# Editing a nanobody against a quinoa pectinesterase inhibitor domain

The target was a pectinesterase inhibitor domain-containing protein from Chenopodium quinoa.

Target sequence: MVNIGIANASDTYAYLSSQNSQVPKSNGTSDTTMKNVYKLCASKYSYANDSLKSTLQDLSMENYDYASMHVMAASDYSNACHNAFKRYRDMDYPTVLKVREDGFNHICAVVLGIVDQLYSIDNRF

Starting nanobody, numbered sequentially rather than by an antibody scheme: EVQLVESGGGLVQPGGSLRLSCAASGSTSNFLAKAWYRQAPGKGRELVAGILKSGSTIYADSVKGRFTISRDNAKNTLYLQMNSLRPEDTAVYYCAFYEFNYGTYRIVSYWGQGTLVTVSS

Predicted structure:
């Protein structure tokens, strides 16, 4: 499940980087803003990917408290990308990105539920 | 609906100490976790310390032994005691509170606007 989230974040990063390269640099202030938002969003999904890689490492070491915090941090990075688009009234949030965000956040919620179960089992002794 | 306000940032010399506070206001108090993040210029926002609903605490390796996260649930306030500060601790520090929304099945977070910590001689 964590690996599915890592792949989602990597693919979303690639999508955002591709979209940024298609925005012309010479079209004035609003095009510069759009490129900055795509760049910011790409960095957020790179950090989301890193956070889930940390979650995977935490789980391998049975550090369930760290895993919980890292998966919550991962979900924040996808939300930060959406919020960056919302900051600009004239900027549409692409449907492709919305679908990927929803999938990513569902993966994070499922991972958190699994980690919570593992924490409960581990603490029974 | 939850509003977070950080305070306690400032300029401090290496080896010094600061205590950050994050005051929460709003309608909910059943949080899964609370955390401090920091963002240095040109870098991503990184997890510094967290405290789970259970009271369990976690720390980034770079701050272990120097920083202490704590909370006062009666005051809805989160704290970060920062000792033995280094220039590389210079960043804007943010607090975040996490809850689970059962209506949308999502992890929901609330963030403050940040408080600047500068560590410089």
């Amino acid at each position: 499940m964590v690996n599915i989230g890592i792949a989602n974040a990597s693919d979303t990063y690639a999508y955002l980087s591709s979209q940024n390269s298609q925005v012309p640099k010479s079209n004035g202030t609003s095009d510069t803003t759009m490129k900055n938002v795509y760049k910011l969003c790409a960095s957020k999904y790179s950090y989301a990917n890193d956070s889930l890689k940390s979650t995977l490492q935490d789980l391998s070491m049975e550090n369930y408290d760290y895993a919980s915090m890292h998966v919550m941090a991962a979900s924040d990075y996808s939300n930060a990308c959406h919020n960056a688009f919302k900051r600009y009234r004239d900027m549409d949030y692409p449907t492709v990105l919305k679908v990927r965000e929803d999938g990513f956040n569902h993966i994070c919620a499922v991972v958190l539920g699994i980690v919570d179960q593992l924490y409960s089992i581990d603490n029974r002794f | 609906e939850v509003q977070l306000v950080e305070s306690g940032g400032g300029l401090v010399q290496p080896g010094g100490s600061l205590r950050l506070s994050c005051a929460a206001s709003g309608s909910t108090s059943n949080f899964l976790a609370k955390a401090w993040y920091r963002q240095a210029p040109g870098k991503g926002r990184e997890l510094v310390a967290g405290i789970l609903k259970s009271g369990s605490t976690i720390y980034a390796d770079s701050v272990k032994g120097r920083f202490t996260i704590s909370r006062d649930n009666a005051k809805n306030t989160l704290y970060l005691q920062m000792n033995s500060l280094r220039p590389e601790d210079t960043a804007v520090y943010y607090c975040a509170f996490y809850e689970f929304n059962y209506g949308t099945y999502r992890i929901v977070s609330y963030w403050g606007q940040g408080t600047l910590v500068t560590v410089s001689s």

All structures and outcomes here were computed, not measured.

## A33->G, R106->L, S109->V

In CDR1, A33 rested on target M72. In CDR3, R106 formed salt bridges with target E101 and D102, and S109 hydrogen-bonded to target D76. The variant was predicted to bind far more weakly, with no reliable pose. Losing charge pairing, a hydroxyl and packing together may have been too costly.

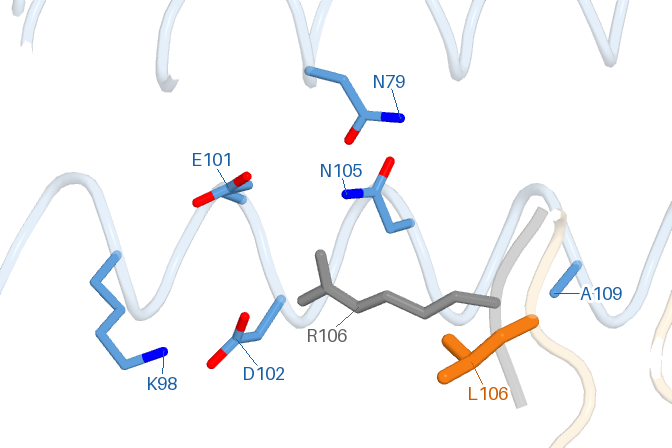
R106->L near target E101 and D102, with the old side chain gray, the new one orange and target residues blue. The close-ups each come from a single predicted structure, whose polar contacts are dashed; the discussion ignores those that don't recur across predictions.

## L32->K, L52->Y

L32 (CDR1) grazed target L112, while L52 (CDR2) packed against target D65 and M69. Predicted binding was weaker. K32 gained a salt bridge to target D116, but Y52 lay against target S68 instead of leucine's partners, which may have outweighed that gain.

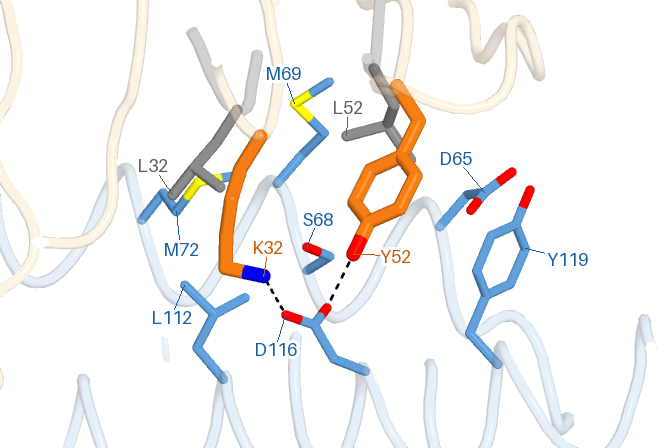
L52->Y and L32->K near target S68, M69 and D116.

## Y98->H, F100->M, R106->K

Within CDR3, Y98 contacted target M72 and hydrogen-bonded to D76, F100 brushed target A109, and R106 held its salt bridges. This variant was predicted to bind more weakly. M100 packed against target A109 and L112, but H98 lost D76 and the shorter K106 lost the salt bridges, suggesting that positive charge alone was insufficient.

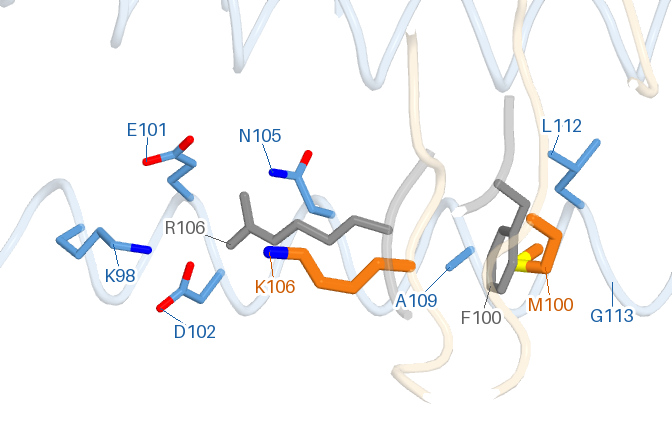
R106->K and F100->M near target E101, D102, A109 and L112.

## L52->F, Y98->S

L52 covered target D65 and M69, and Y98 covered target M72 and D76. Much weaker binding was predicted, and the placement was uncertain. Serine probably left the greasy methionine exposed, though F52 may have contributed.

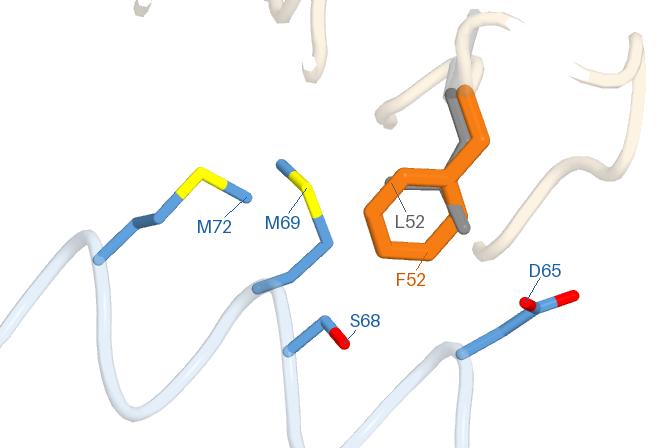
L52->F beside target D65, S68 and M69.

## Y98->F, Y105->R, I107->A

Y98 hydrogen-bonded to target D76. Further along CDR3, Y105 skimmed target A109, and I107 nestled against target M72, C108 and L112. The variant was predicted to bind far more weakly and could not be placed reliably. Trimming I107 plausibly hollowed out a hydrophobic contact, but that edit was never isolated.

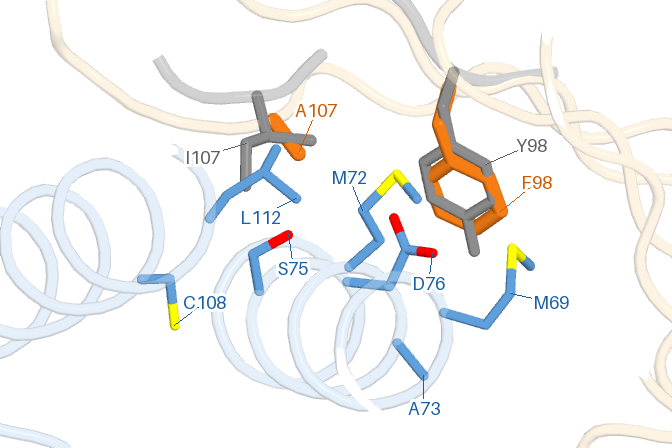
I107->A and Y98->F, overlaid on the earlier pose near target M72, D76 and L112.

## K34->Y, F100->L

K34 (CDR1) lay at the fringe of target M69, and F100 at the fringe of target A109. Predicted binding was essentially unchanged, so the start remained the running best. Y34 stayed peripheral and L100 packed against A109, suggesting some tolerance at both positions.

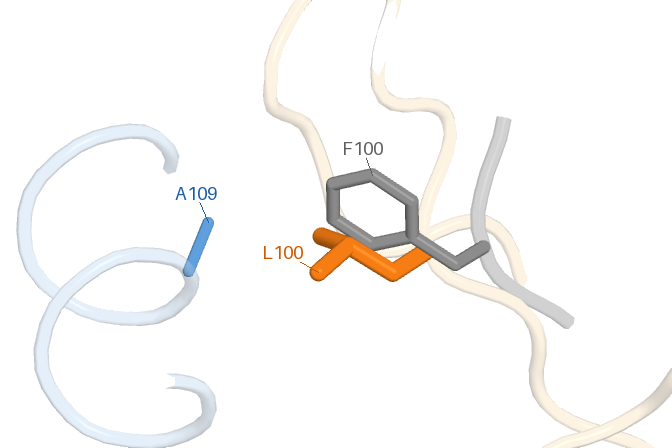
F100->L beside target A109.

## G50->D, I58->F, Y105->K

In CDR2, G50 sat just off target M69, and I58 packed against target D65, Y66 and M69. Y105 lightly touched target A109. Binding was predicted to be far weaker, with no dependable pose. A carboxylate beside methionine or a bulky ring at 58 could each have disrupted the fit.

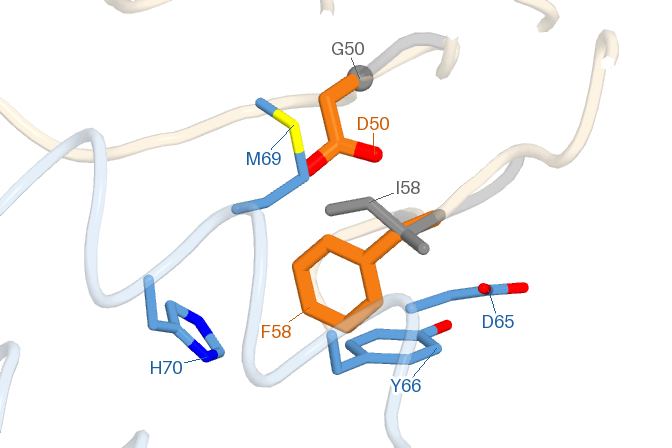
I58->F and G50->D, overlaid on the earlier pose near target Y66 and M69.

## G50->Q, S56->D, Y59->Q

G50 bordered target M69. Also in CDR2, S56 hydrogen-bonded to target D65, and Y59 made a backbone hydrogen bond with target Y66. The prediction was for much weaker binding, without a trustworthy pose. D56 may have repelled D65, and glutamine may have crowded the space glycine left.

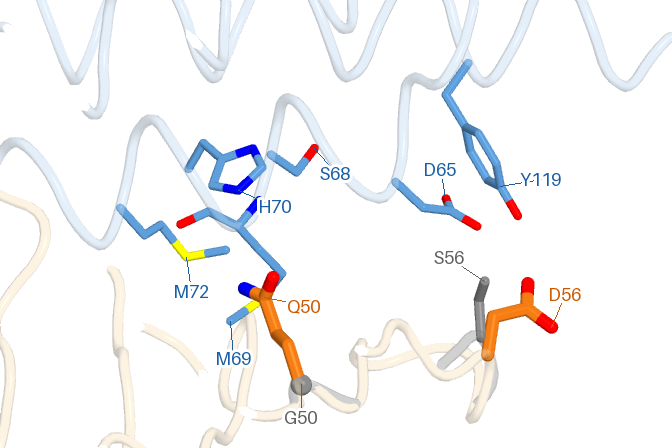
S56->D and G50->Q, overlaid on the earlier pose near target D65 and M69.

## S56->N, Y59->Q, F100->H

S56 and Y59 bonded to target D65 and Y66 respectively, while F100 brushed target A109. The variant was predicted to bind more weakly. N56 hydrogen-bonded to target D65 and Y119, and H100 remained marginal. Q59 lost the bond to Y66, a possible cause.

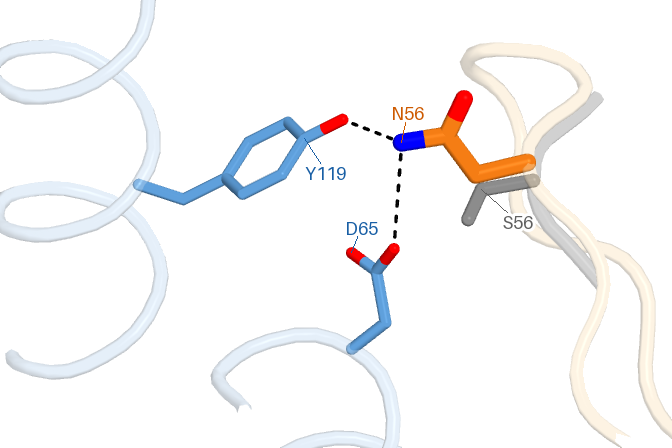
S56->N near target D65 and Y119.

## I58->W, S109->Y

I58 fitted against target D65, Y66 and M69, and S109 bonded to target D76. Far weaker binding was predicted, with the pose unresolved. Either large ring may have been too bulky for a close contact.

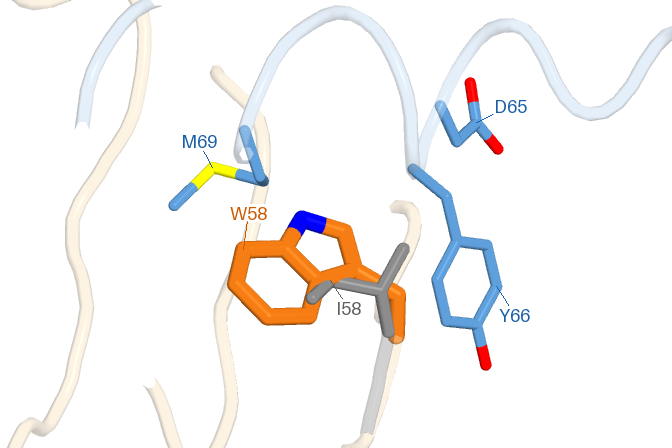
I58->W, overlaid on the earlier pose near target D65, Y66 and M69.

## A35->Y, Y59->V, S109->Y

A35 (CDR1) grazed target M69, while Y59 and S109 bonded to target Y66 and D76 respectively. This variant was predicted to bind much more weakly and had no credible placement. Y109 recurring cast suspicion on bulk beside D76, although Y35 could also have clashed.

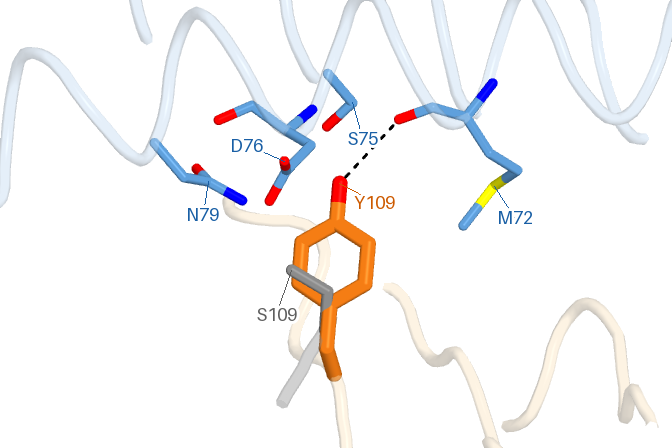
S109->Y near target S75, D76 and N79.

## L32->Y, L52->M, Y105->N

L32 and Y105 only skimmed target L112 and A109 respectively, whereas L52 packed against target D65 and M69. Predicted binding weakened. Y32 hydrogen-bonded to target D116, M52 added target S68, and binder N105 bonded to target H106. These gains did not explain the outcome.

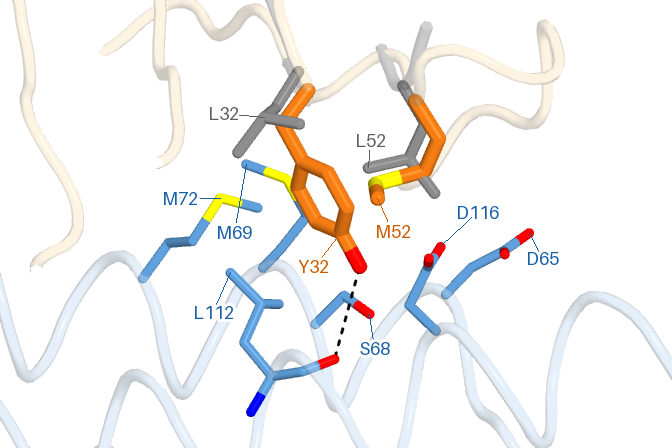
L52->M and L32->Y near target S68, M69, L112 and D116.

## L52->Y, I58->V, Y98->F

L52 and I58 shared target D65 and M69, and Y98 contacted target M72 and D76. The variant was predicted to bind more tightly and became the running best.

This time Y52 kept D65 and M69, and hydrogen-bonded to D65's backbone and to target S68. V58 retained isoleucine's partners, while F98 kept M72 but lost D76. In the framework, R45 gained a salt bridge to D76 and Y37 bonded to M69's backbone, although S56 lost its bond to D65. The smaller valine perhaps let tyrosine settle differently, but no single edit could be credited.

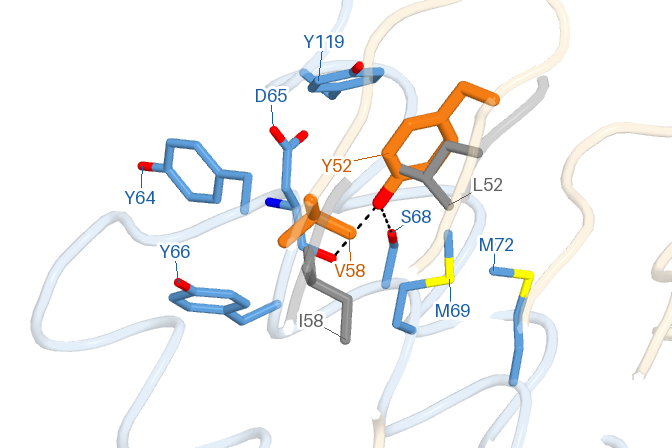
L52->Y and I58->V near target D65, Y66, S68 and M69.

## V58->I, F98->S, Y105->F

In the new running best, V58 contacted target D65, Y66 and M69, F98 covered target M72, and Y105 lay on target A109 and V110. Binding was predicted to be far weaker, with an unreliable pose. As with the earlier S98, uncovering M72 was a likely cost.

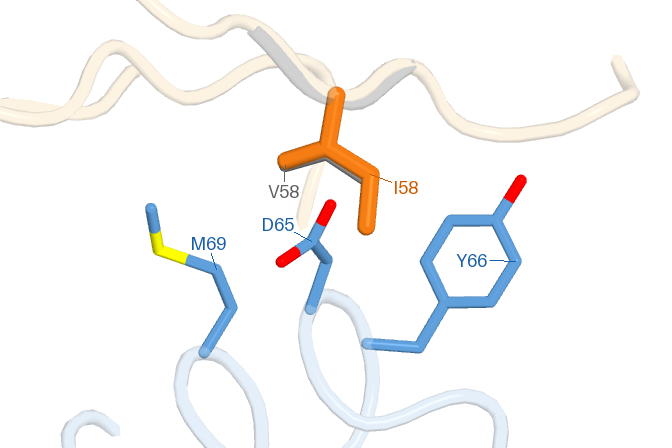
V58->I, overlaid on the earlier pose near target D65, Y66 and M69.

## T57->I, F98->L, Y105->F

T57 (CDR2) brushed target D65, F98 rested on target M72, and Y105 on target A109 and V110. The variant was predicted to bind much more weakly, its position uncertain. Leucine may have been a poor substitute for a flat ring, though losing Y105's hydroxyl could also have mattered.

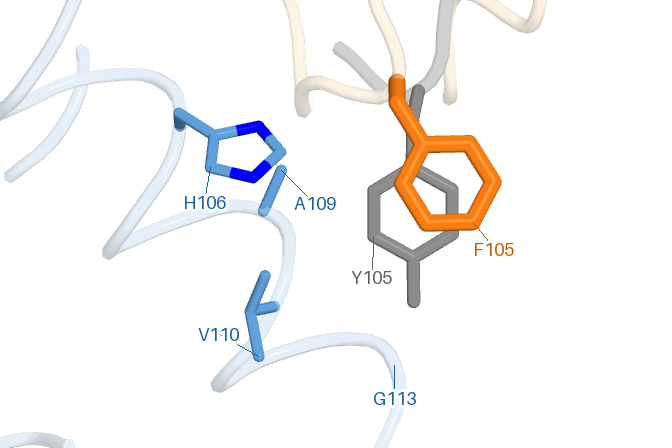
Y105->F, overlaid on the earlier pose near target H106, A109 and V110.

## L32->K, Y59->V

L32 hardly reached target L112, and Y59 made its backbone bond with target Y66. Tighter binding was predicted, making this the running best.

K32 packed against target M72 and L112 and formed a salt bridge with D116. V59 kept the backbone bond, while Y52 traded its hydrogen bond to target S68 for packing. Lysine's greasy stem and charged tip seemed well matched here. The same edit had appeared in a weaker variant, so its value probably depended on the surrounding fit.

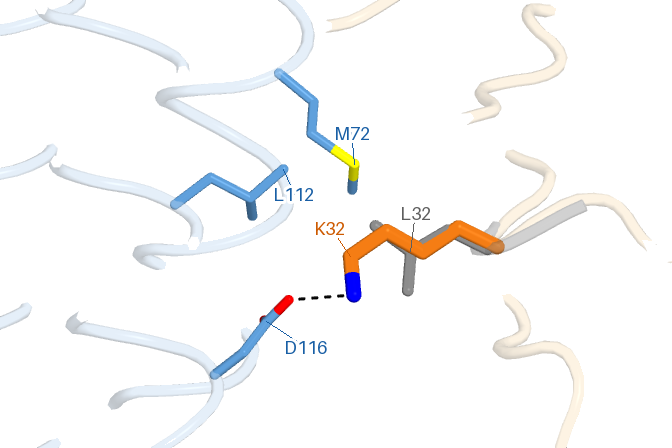
L32->K near target M72, L112 and D116.

## F98->L, Y105->N

F98 now lay against target M72 and A73, and Y105 against target H106, A109 and V110. Predicted binding fell sharply, and no convincing pose emerged. Both edits removed rings, probably sacrificing broad contact with the target's helices.

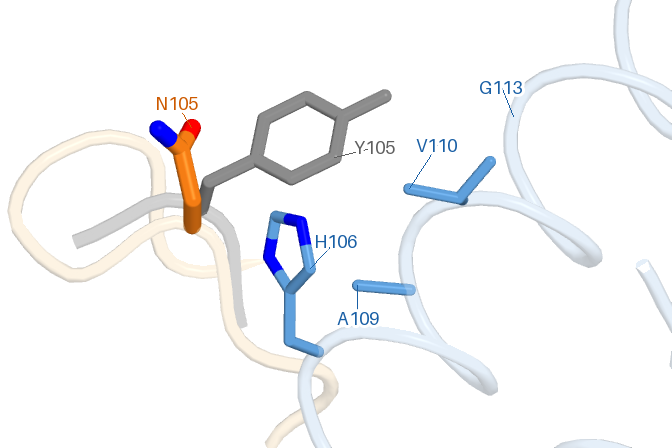
Y105->N, overlaid on the earlier pose near target H106, A109 and V110.

## A33->V, Y52->F

A33 touched target M69, and Y52 hydrogen-bonded to the backbone of target D65. The variant was predicted to bind more weakly. F52 kept its packing but lost that bond. V33 added target M72, while V58 lost M69, and F98 and framework W111 lost target A73. The missing hydroxyl or a shift caused by valine could have been responsible.

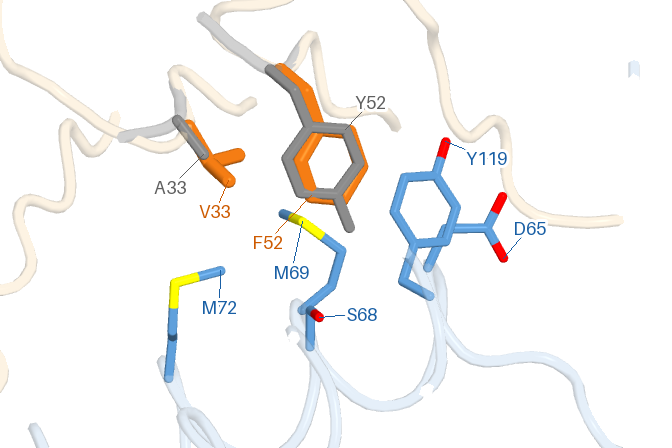
Y52->F and A33->V near target D65, M69 and M72.

## What this target wants

The best design carried L32->K, L52->Y, I58->V, Y59->V and Y98->F. It was predicted to bind far more tightly than the start, with moderate confidence in the modelled interface.

Final sequence: EVQLVESGGGLVQPGGSLRLSCAASGSTSNFKAKAWYRQAPGKGRELVAGIYKSGSTVVADSVKGRFTISRDNAKNTLYLQMNSLRPEDTAVYYCAFFEFNYGTYRIVSYWGQGTLVTVSS

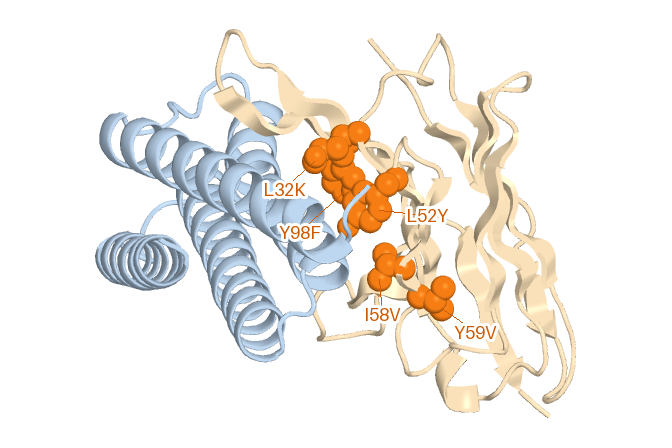
The final complex, with the target pale blue, the binder pale orange and changed side chains as orange spheres.

The predictions favored hydrophobic cover for target M69, M72 and L112: small A33, compact V58, aromatic F98 and branched I107, supported by framework Y37, L47 and W111. They also favored tyrosine at binder 52, bonding to target D65's backbone, and at 105, lying along target A109 and V110. At 59, valine preserved the backbone bond.

Around that core, the favored design met target acids with complementary binder residues: K32 for D116, R106 for D102, and R45 and S109 for D76.

The predictions argued against losing the ring at 98, shrinking 107, replacing Y105 or R106, adding bulk at 35, 50, 58 or 109, and putting an acid at 56. Because edits always came in combination, these are tendencies rather than rules for single positions.